Side-chain swaps in an antibody Fv against a GIY-YIG domain protein

The target is a GIY-YIG domain-containing protein, possibly represented here by just one of its domains.

Target sequence: MGGWVYIMTNKRDGVLYVGVTADIAARVTQHRSGEGAAFCRRYGLKRLVYAEPHDDIRDAIAREKAMKAWKREWKVELIEKANAEWSDLYGTLV

The site spans a group of strands, which face the antibody's heavy chain, and neighbouring helices, which mostly face its light chain. It mixes aromatic and aliphatic surfaces with charged side chains.

Starting Fv: VH: QVQLQESGPGLVKPSETLSLTCTVSGFSRSIGEVHWVRQAPGKGLEWLGVILLKGFKIYNTPFTSRLTISVDTSKNQFSLKLSSVTAADTAVYYCARGQPSALLHWGQGTLVTVSS VL: EIVLTQSPDFQSVTPKEKVTITCRASQSVGSWLHWYQQKPDQSPKLLIKHASTLLSGIPSRFSGSGSGTDFTLTINSLEAEDAATYYCQQNYFVDVTFGQGTKLEIK

A model of the two together, with the target as the first chain:
Amino acid sequence: MGGWVYIMTNKRDGVLYVGVTADIAARVTQHRSGEGAAFCRRYGLKRLVYAEPHDDIRDAIAREKAMKAWKREWKVELIEKANAEWSDLYGTLV
Amino acid sequence: QVQLQESGPGLVKPSETLSLTCTVSGFSRSIGEVHWVRQAPGKGLEWLGVILLKGFKIYNTPFTSRLTISVDTSKNQFSLKLSSVTAADTAVYYCARGQPSALLHWGQGTLVTVSS
Amino acid sequence: EIVLTQSPDFQSVTPKEKVTITCRASQSVGSWLHWYQQKPDQSPKLLIKHASTLLSGIPSRFSGSGSGTDFTLTINSLEAEDAATYYCQQNYFVDVTFGQGTKLEIK
């Protein structure tokens, strides 16, 4: 069973939310519609700026926990290297 | 069971572009990430980069100006291009599939020699 | 950039002996450290993921331990087919790095 670790934001260098899911398209759709995490709804986090797949959901869960403990500057550096424009990736899922 | 195979020219002239293809087959789950790793003769392993999603790539910092990694999902083919090669780029090139944490499946490798 | 330094670079060993290879990271990688075996003219083979998790099909004489900056690969009773080069690899942050390798030969 696979999983995804991902980062939501509201804008370039904005508020960051790290999540994990087995179905990234469904989960990000929930966040964008306000039906997902309360944190995402509170701060309007509708832009998917990073996603990484894992073959095993347990590895994805462990990775998400590690990334949540990162300094903000590390999360920003990851986004800058993978997605320098902070483009919304939601369109690549649908 | 997952299988990866590298292919491309074994000889490339200095200053030209090295171009390789990795074909992935036998995968029964969602497509994971594909990494490129090289090994100069008698030397250690050197990570080049990864493609995570069709639009996302992370390159090892020394290679950011010369390296392009891409995917053609209709053909299950991953491509590597390394421009402006020198003798220092002579190596066995591997593609490997895994999760960001560990590289479980490796291709057999293909030797690329950079020589006049 | 996280540098992984393995020790020793080379070791000539007798079958049945215990072998210990170390990997030291220049900064903490948590448990995001993996071990590979590479025999001559072959691709690397994943032995251990996440510091201590032995992959299916890998002999139980192999084990891994450590966290943070100091990691150890142990072969408890060396067999002749274990002659190979061993690499540690981390992916805690953005860039993947490998250690320089440890070559084991049979005496």

Binder residues carry H: for the heavy chain or L: for the light chain, and residues without a prefix belong to the target. Numbering runs sequentially along each chain and follows no antibody scheme. All structures and binding changes here come from computational prediction, not from measurement. Each mutant is built on and compared with the reference, the best design so far, which is initially the starting Fv.

1. Q: L:His50 in CDR-L2 rests against Asp59. What does L:His50 to Asn do? A: The swap is predicted to be neutral, and the reference stays. Asparagine only grazes Asp59, which suggests that the histidine contact contributes little here.

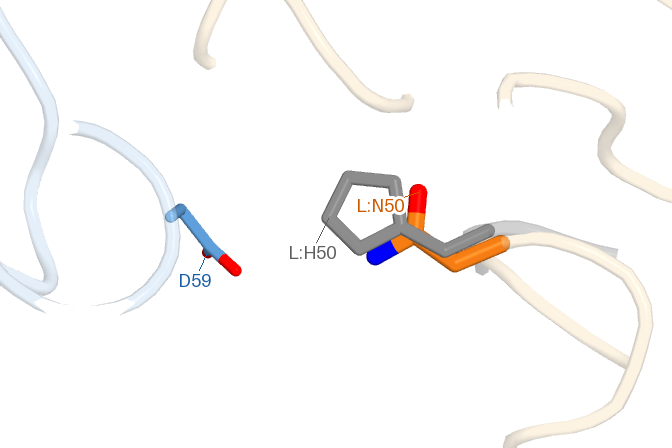
L:His50 to Asn beside Asp59, with the old side chain in gray, the new one in orange and the target's residues in blue. Only one of the repeated predictions is pictured each time, with dashes for its possible hydrogen bonds; a bond that most other predictions lack is treated as absent in the text.

2. Q: L:Phe93 in CDR-L3 lies against Trp70, Trp74 and Glu77. How does L:Phe93 to Tyr fare? A: Predicted binding hardly changes, so phenylalanine remains. Tyrosine adds a hydrogen bond to Glu77, and H:Tyr59 gains a backbone hydrogen bond to Lys81. Losing the Trp70 contact may offset these gains.

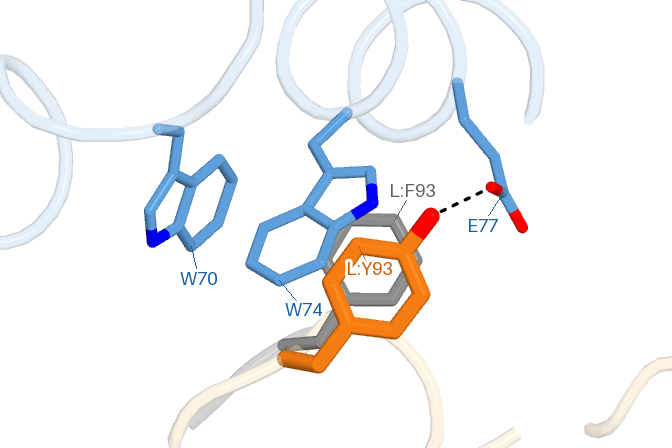
L:Phe93 to Tyr with Trp70, Trp74 and Glu77.

3. Q: L:Tyr92 in CDR-L3 touches Trp70 and Trp74 while its backbone hydrogen-bonds to Arg63. What follows from L:Tyr92 to Trp? A: This mutant is predicted to be neutral and is set aside. Tryptophan keeps those contacts and adds Ala66, while H:Leu52 reaches Glu52. Either aromatic ring seems able to cover the target's tryptophans.

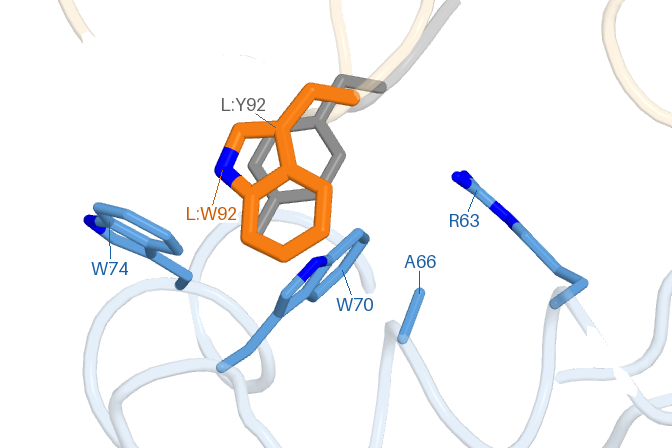
L:Tyr92 to Trp with Arg63, Ala66, Trp70 and Trp74.

4. Q: H:Leu53 in CDR-H2 meets Trp4 on the strands. What is the effect of H:Leu53 to Phe? A: It is predicted to strengthen binding, and the mutant becomes the reference. The ring contacts Trp4, Ala51 and Leu93, and H:Lys54 settles against Thr92. Filling this hydrophobic patch apparently outweighs losing the H:Leu52 contact with Tyr50 and the H:Thr61 hydrogen bond to Lys81.

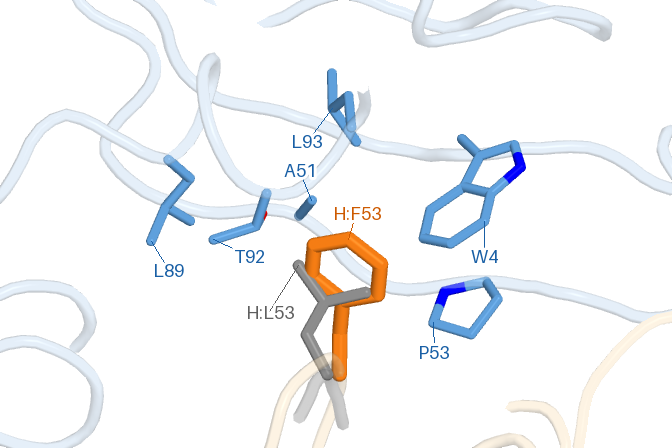
H:Leu53 to Phe among Trp4, Ala51, Pro53, Leu89, Thr92 and Leu93.

5. Q: L:Tyr92 still engages Arg63, Trp70 and Trp74. What about L:Tyr92 to Asp? A: The swap is predicted to be severely deleterious and is dropped. No reliable pose emerges, so the new contacts are unknown. A short, charged side chain probably cannot cover the tryptophan pair as the aromatic residues do.

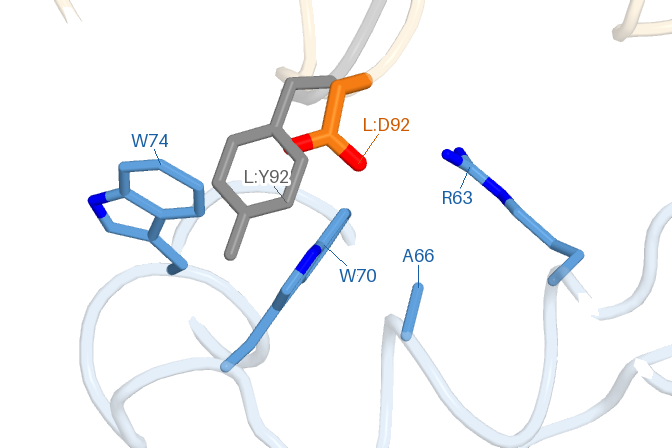
L:Tyr92 to Asp with Arg63, Ala66, Trp70 and Trp74.

6. Q: H:Arg29 in CDR-H1 touches Gly2. What comes of H:Arg29 to Val? A: Binding is predicted to stay much the same, and arginine is retained. Valine makes no lasting target contact, H:Ile31 reaches Trp4, and H:Glu33 no longer sits near the like-charged Glu52. The swapped position appears peripheral.

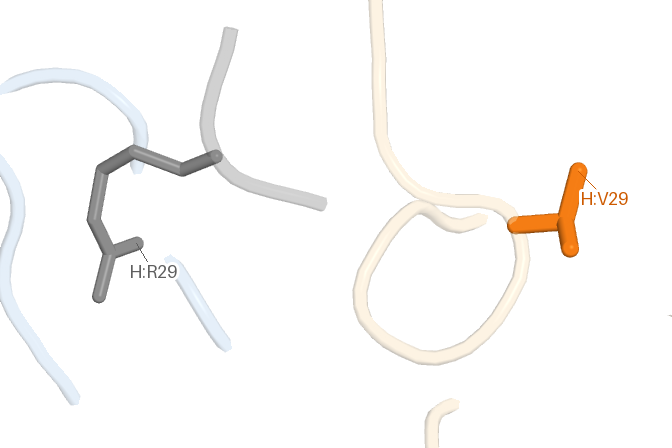
H:Arg29 to Val, with the old binder overlaid on the new pose and no target residue near enough to draw.

7. Q: H:Phe56 in CDR-H2 sits against Ala82, Asn83 and Leu89. How does H:Phe56 to Met compare? A: Methionine is predicted to be beneficial and enters the reference. It keeps Ala82 and Leu89 and trades Asn83 for Tyr50. A flexible nonpolar chain may fit between helix and strand better than a rigid ring.

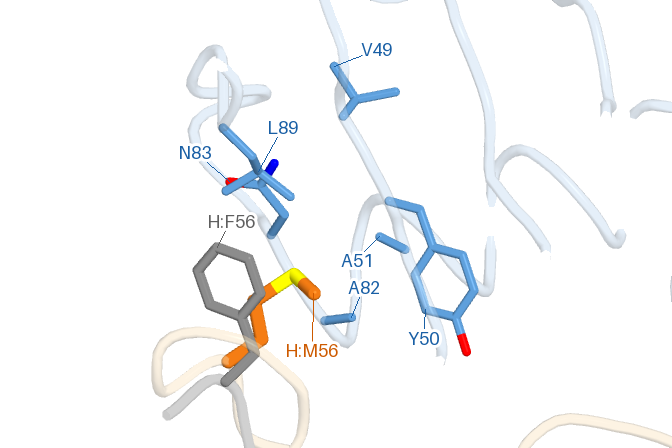
H:Phe56 to Met near Tyr50, Ala82, Asn83 and Leu89.

8. Q: H:Leu52 in CDR-H2 brushes Tyr50 and Ala82, and H:Arg97 in CDR-H3 forms a salt bridge with Asp55. What do H:Leu52 to Trp and H:Arg97 to Lys do together? A: The pair is predicted to be neutral, and neither is kept. Tryptophan presses against Tyr50 and Ala82 and hydrogen-bonds to the Ala51 backbone, while H:Phe53 gains Leu89. Lysine fails to hold the salt bridge, so gain and loss may cancel.

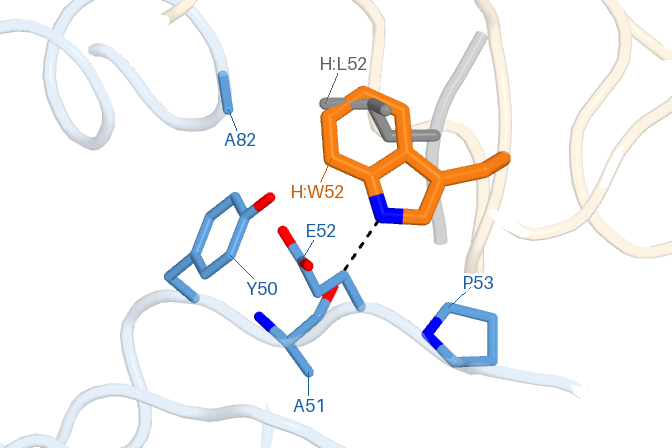
H:Leu52 to Trp near Tyr50, Ala51, Glu52 and Ala82.

9. Q: H:Ile58 in CDR-H2 leans on Lys81 and Ala82. What happens with H:Ile58 to Val? A: Predicted binding is about level, leaving the reference unchanged. Valine holds both contacts, and L:Phe93 picks up Leu78. A slightly smaller branched side chain seems sufficient.

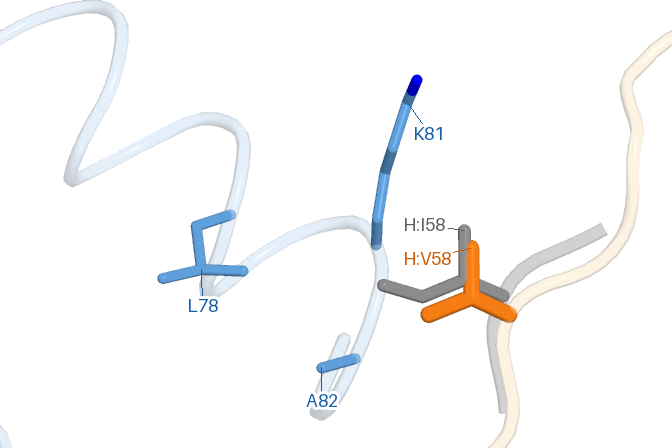
H:Ile58 to Val with Leu78, Lys81 and Ala82.

10. Q: H:Met56 contacts Tyr50, Ala82 and Leu89, its neighbour H:Lys57 skims Lys81 and Ala82, and H:Pro100 in CDR-H3 rests on His54. What results from H:Met56 to Ser, H:Lys57 to Ile and H:Pro100 to Asn? A: The combination is predicted to weaken binding greatly and is discarded. Serine touches only Ala82, hydrogen-bonding to its backbone, and isoleucine grazes Lys81. Asparagine keeps His54 and hydrogen-bonds to Arg63. The new polar contacts probably cannot replace methionine's hydrophobic packing, though no swap is isolated.

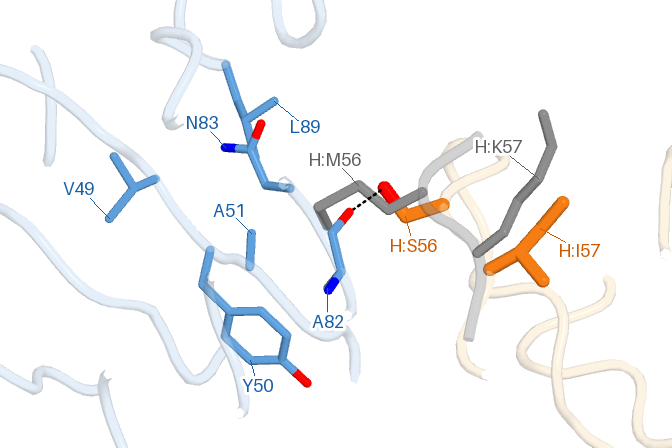
H:Met56 to Ser and H:Lys57 to Ile near Tyr50, Ala82, Asn83 and Leu89.

11. Q: H:Arg29 now just reaches Gly2, and H:Pro100 lies on His54. How does H:Arg29 to Val fare with H:Pro100 to Met? A: The mutant is predicted to be neutral and is not carried forward. Valine again finds no stable partner, and methionine contacts Glu52 instead of His54, perhaps an even exchange.

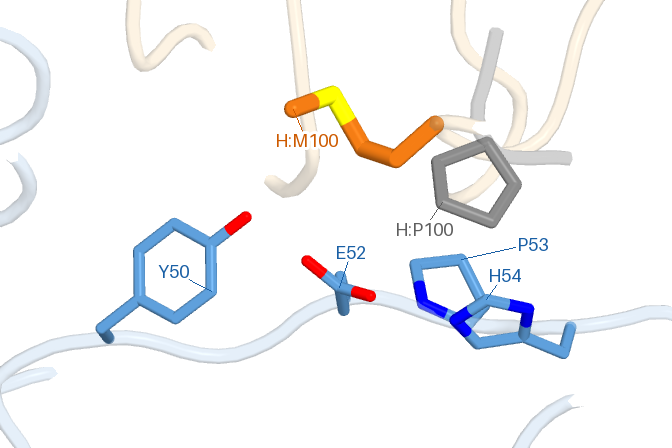
H:Pro100 to Met with Tyr50, Glu52, Pro53 and His54.

12. Q: H:Ile58 touches Lys81 and Ala82, and L:Phe93 touches Trp70, Trp74 and Glu77. What about H:Ile58 to Asp plus L:Phe93 to Tyr? A: Binding is predicted to weaken sharply, so the reference stands. The pose is too uncertain to assign contacts. Since the tyrosine swap alone is neutral in an earlier reference, aspartate is the likelier cause, putting charge where nonpolar packing seems preferred despite the nearby Lys81.

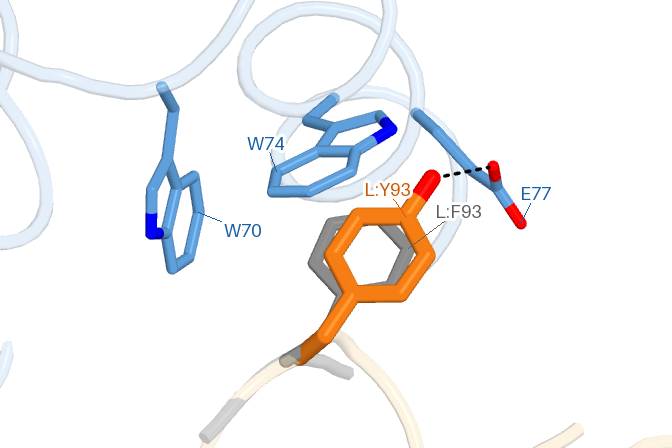
L:Phe93 to Tyr beside Trp70, Trp74 and Glu77.

13. Q: H:Lys54 in CDR-H2 lies against Thr92 and hydrogen-bonds to its backbone, while H:Ile58 meets Lys81 and Ala82. What follows from H:Lys54 to Arg and H:Ile58 to Ala? A: The pair is predicted to be deleterious and is left behind. Arginine preserves the Thr92 contacts and L:Phe93 gains Leu78, but alanine scarcely reaches Lys81. It is probably too short to pack as isoleucine and valine do.

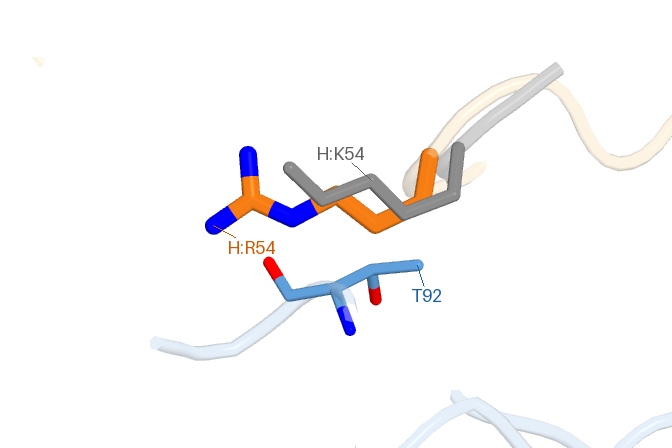
H:Lys54 to Arg beside Thr92.

14. Q: H:Lys57 lightly touches Lys81 and Ala82, and L:Phe93 covers Trp70, Trp74 and Glu77. What do H:Lys57 to Thr and L:Phe93 to Gly do? A: Together they are predicted to strengthen binding, and both join the reference. Threonine's contacts remain faint, and glycine only brushes Arg63, Trp70 and Trp74, so their own contacts do not explain the gain. Elsewhere, H:Leu52 regains Tyr50, H:Ile58 exchanges Ala82 for Leu78, and H:Tyr59 forms a backbone hydrogen bond to Lys81. The loops may seat better, but neither swap can be credited alone.

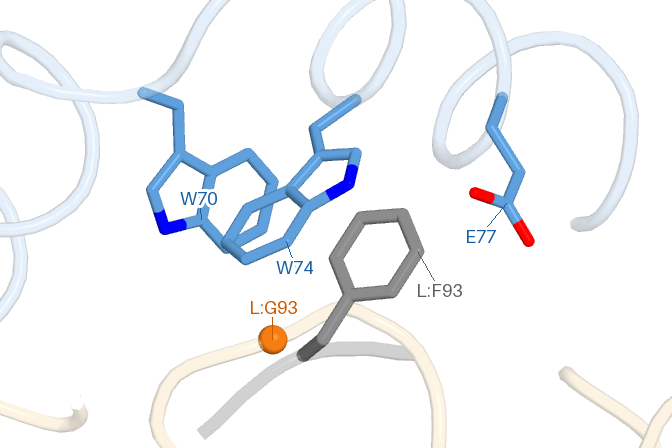
L:Phe93 to Gly with Trp70, Trp74 and Glu77.

15. Q: H:Thr57 grazes Lys81 and Ala82, and L:Val94 in CDR-L3 now nestles among Trp70, Trp74, Glu77 and Leu78. What is the effect of H:Thr57 to Leu with L:Val94 to Ile? A: This mutant is predicted to weaken binding and is not kept. Both new residues retain the old partners, but H:Ile58 loses Leu78 and H:Tyr59 loses its bond to Lys81. The added bulk may shift the loops, at a cost not repaid by L:Asp95 moving away from the like-charged Glu77.

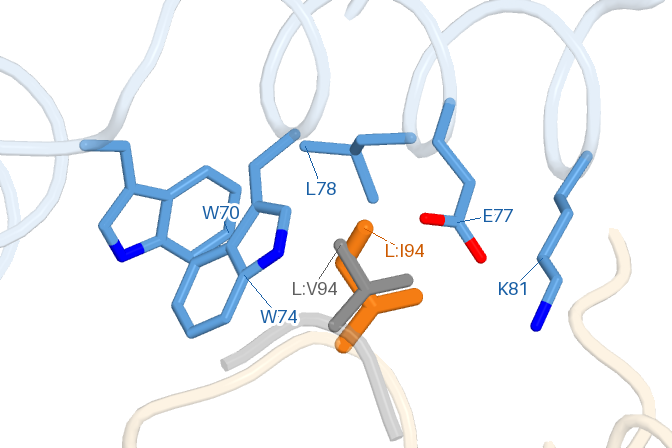
L:Val94 to Ile among Trp70, Trp74, Glu77, Leu78 and Lys81.

16. Q: In CDR-L3, the L:Asn91 backbone hydrogen-bonds to Arg63, and L:Val94 contacts Trp70, Trp74, Glu77 and Leu78. How do L:Asn91 to Glu and L:Val94 to Leu fare? A: They are predicted to be strongly deleterious, and the reference holds. Both positions keep their contacts and L:Asp95 again leaves Glu77, but L:Tyr92 loses its backbone bond to Arg63. A distorted loop is plausible, whether from the new charge or the larger leucine.

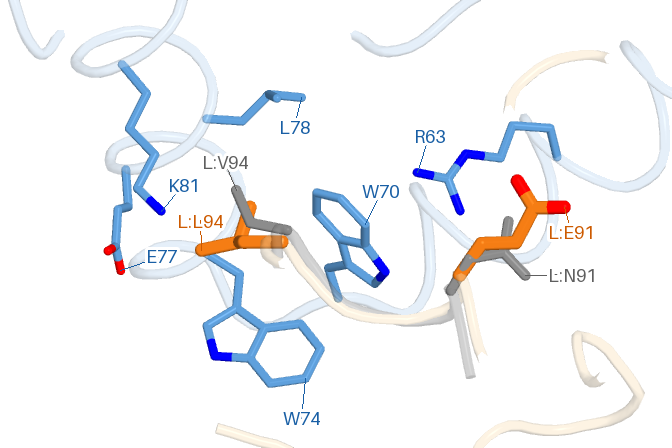
L:Asn91 to Glu and L:Val94 to Leu near Arg63, Trp70, Trp74, Glu77 and Leu78.

17. Q: H:Leu52 touches Tyr50, L:Trp32 in CDR-L1 covers Ala62, Arg63 and Ala66, and L:Asp95 in CDR-L3 forms a salt bridge with Lys81 near Glu77. What comes of H:Leu52 to Phe, L:Trp32 to Leu and L:Asp95 to Glu? A: The trio is predicted to be beneficial and gives a new reference. Phenylalanine spans Tyr50 and Glu52, leucine only skims Ala62 and Ala66, and glutamate keeps the same charged neighbours. L:His50 gains contact with Asp59, and the L:Gly93 backbone bonds to Arg63. Meanwhile, H:Met56 loses Tyr50, and H:Ile58 and H:Tyr59 lose Lys81. Broader strand packing and a better approach to Arg63 may explain the gain, though each swap's share is unknown.

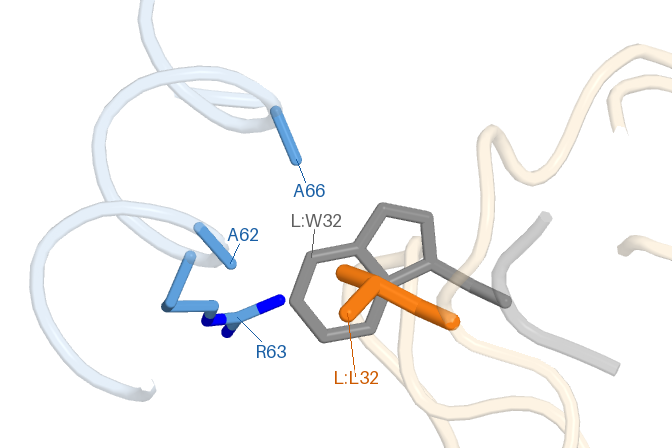
L:Trp32 to Leu with Ala62, Arg63 and Ala66.

18. Q: H:Phe53 sits among Trp4, Ala51, Pro53 and Leu93. What does H:Phe53 to Leu do in this setting? A: The reversal is predicted to weaken binding, so phenylalanine stays. Leucine makes no persistent target contact, supporting the idea that this patch needs the ring's reach.

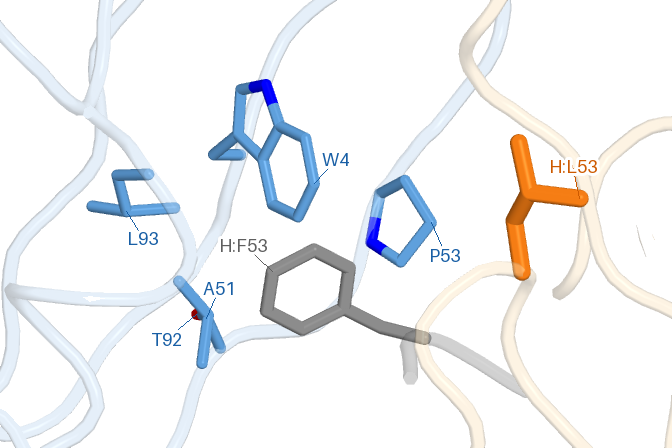
H:Phe53 to Leu with Trp4, Ala51, Pro53, Thr92 and Leu93.

The best design is mutant 17, predicted to bind far more strongly than the starting Fv, with a confidently modelled interface. It carries H:Phe52, H:Phe53, H:Met56, H:Thr57, L:Leu32, L:Gly93 and L:Glu95.

Final Fv: VH: QVQLQESGPGLVKPSETLSLTCTVSGFSRSIGEVHWVRQAPGKGLEWLGVIFFKGMTIYNTPFTSRLTISVDTSKNQFSLKLSSVTAADTAVYYCARGQPSALLHWGQGTLVTVSS VL: EIVLTQSPDFQSVTPKEKVTITCRASQSVGSLLHWYQQKPDQSPKLLIKHASTLLSGIPSRFSGSGSGTDFTLTINSLEAEDAATYYCQQNYGVEVTFGQGTKLEIK

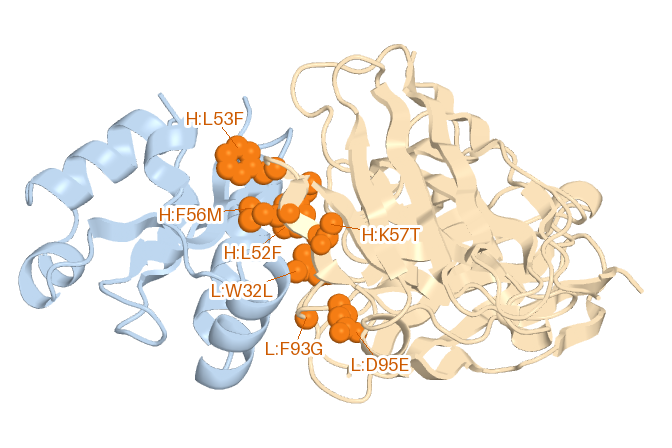
The whole final complex, with the target in pale blue, the binder in pale orange and side chains that differ from the start as orange spheres.

Against this target, the predictions favor a hydrophobic CDR-H2. That means an aromatic ring at H:53 for the patch around Trp4, flexible methionine at H:56 against Ala82 and Leu89, and isoleucine or valine at H:58. Phenylalanine at H:52 extends this surface over Tyr50 and Glu52, although it is tested only in combination.

On the helices, the predictions favor an aromatic residue at L:92 and compact valine at L:94 against Trp70 and Trp74, with the CDR-L3 backbone hydrogen-bonding to Arg63. Large rings appear dispensable at L:32 and L:93. Salt bridges from H:Arg97 to Asp55 and from an acidic residue at L:95 to Lys81 complete the modelled interface.

The predictions argue most directly against aspartate at L:92. Combined swaps also caution against serine at H:56, aspartate or alanine at H:58, leucine or isoleucine at H:57 or L:94, and glutamate at L:91. Added hydrogen bonds do not by themselves ensure stronger predicted binding, and they appear to be a poor trade for hydrophobic packing.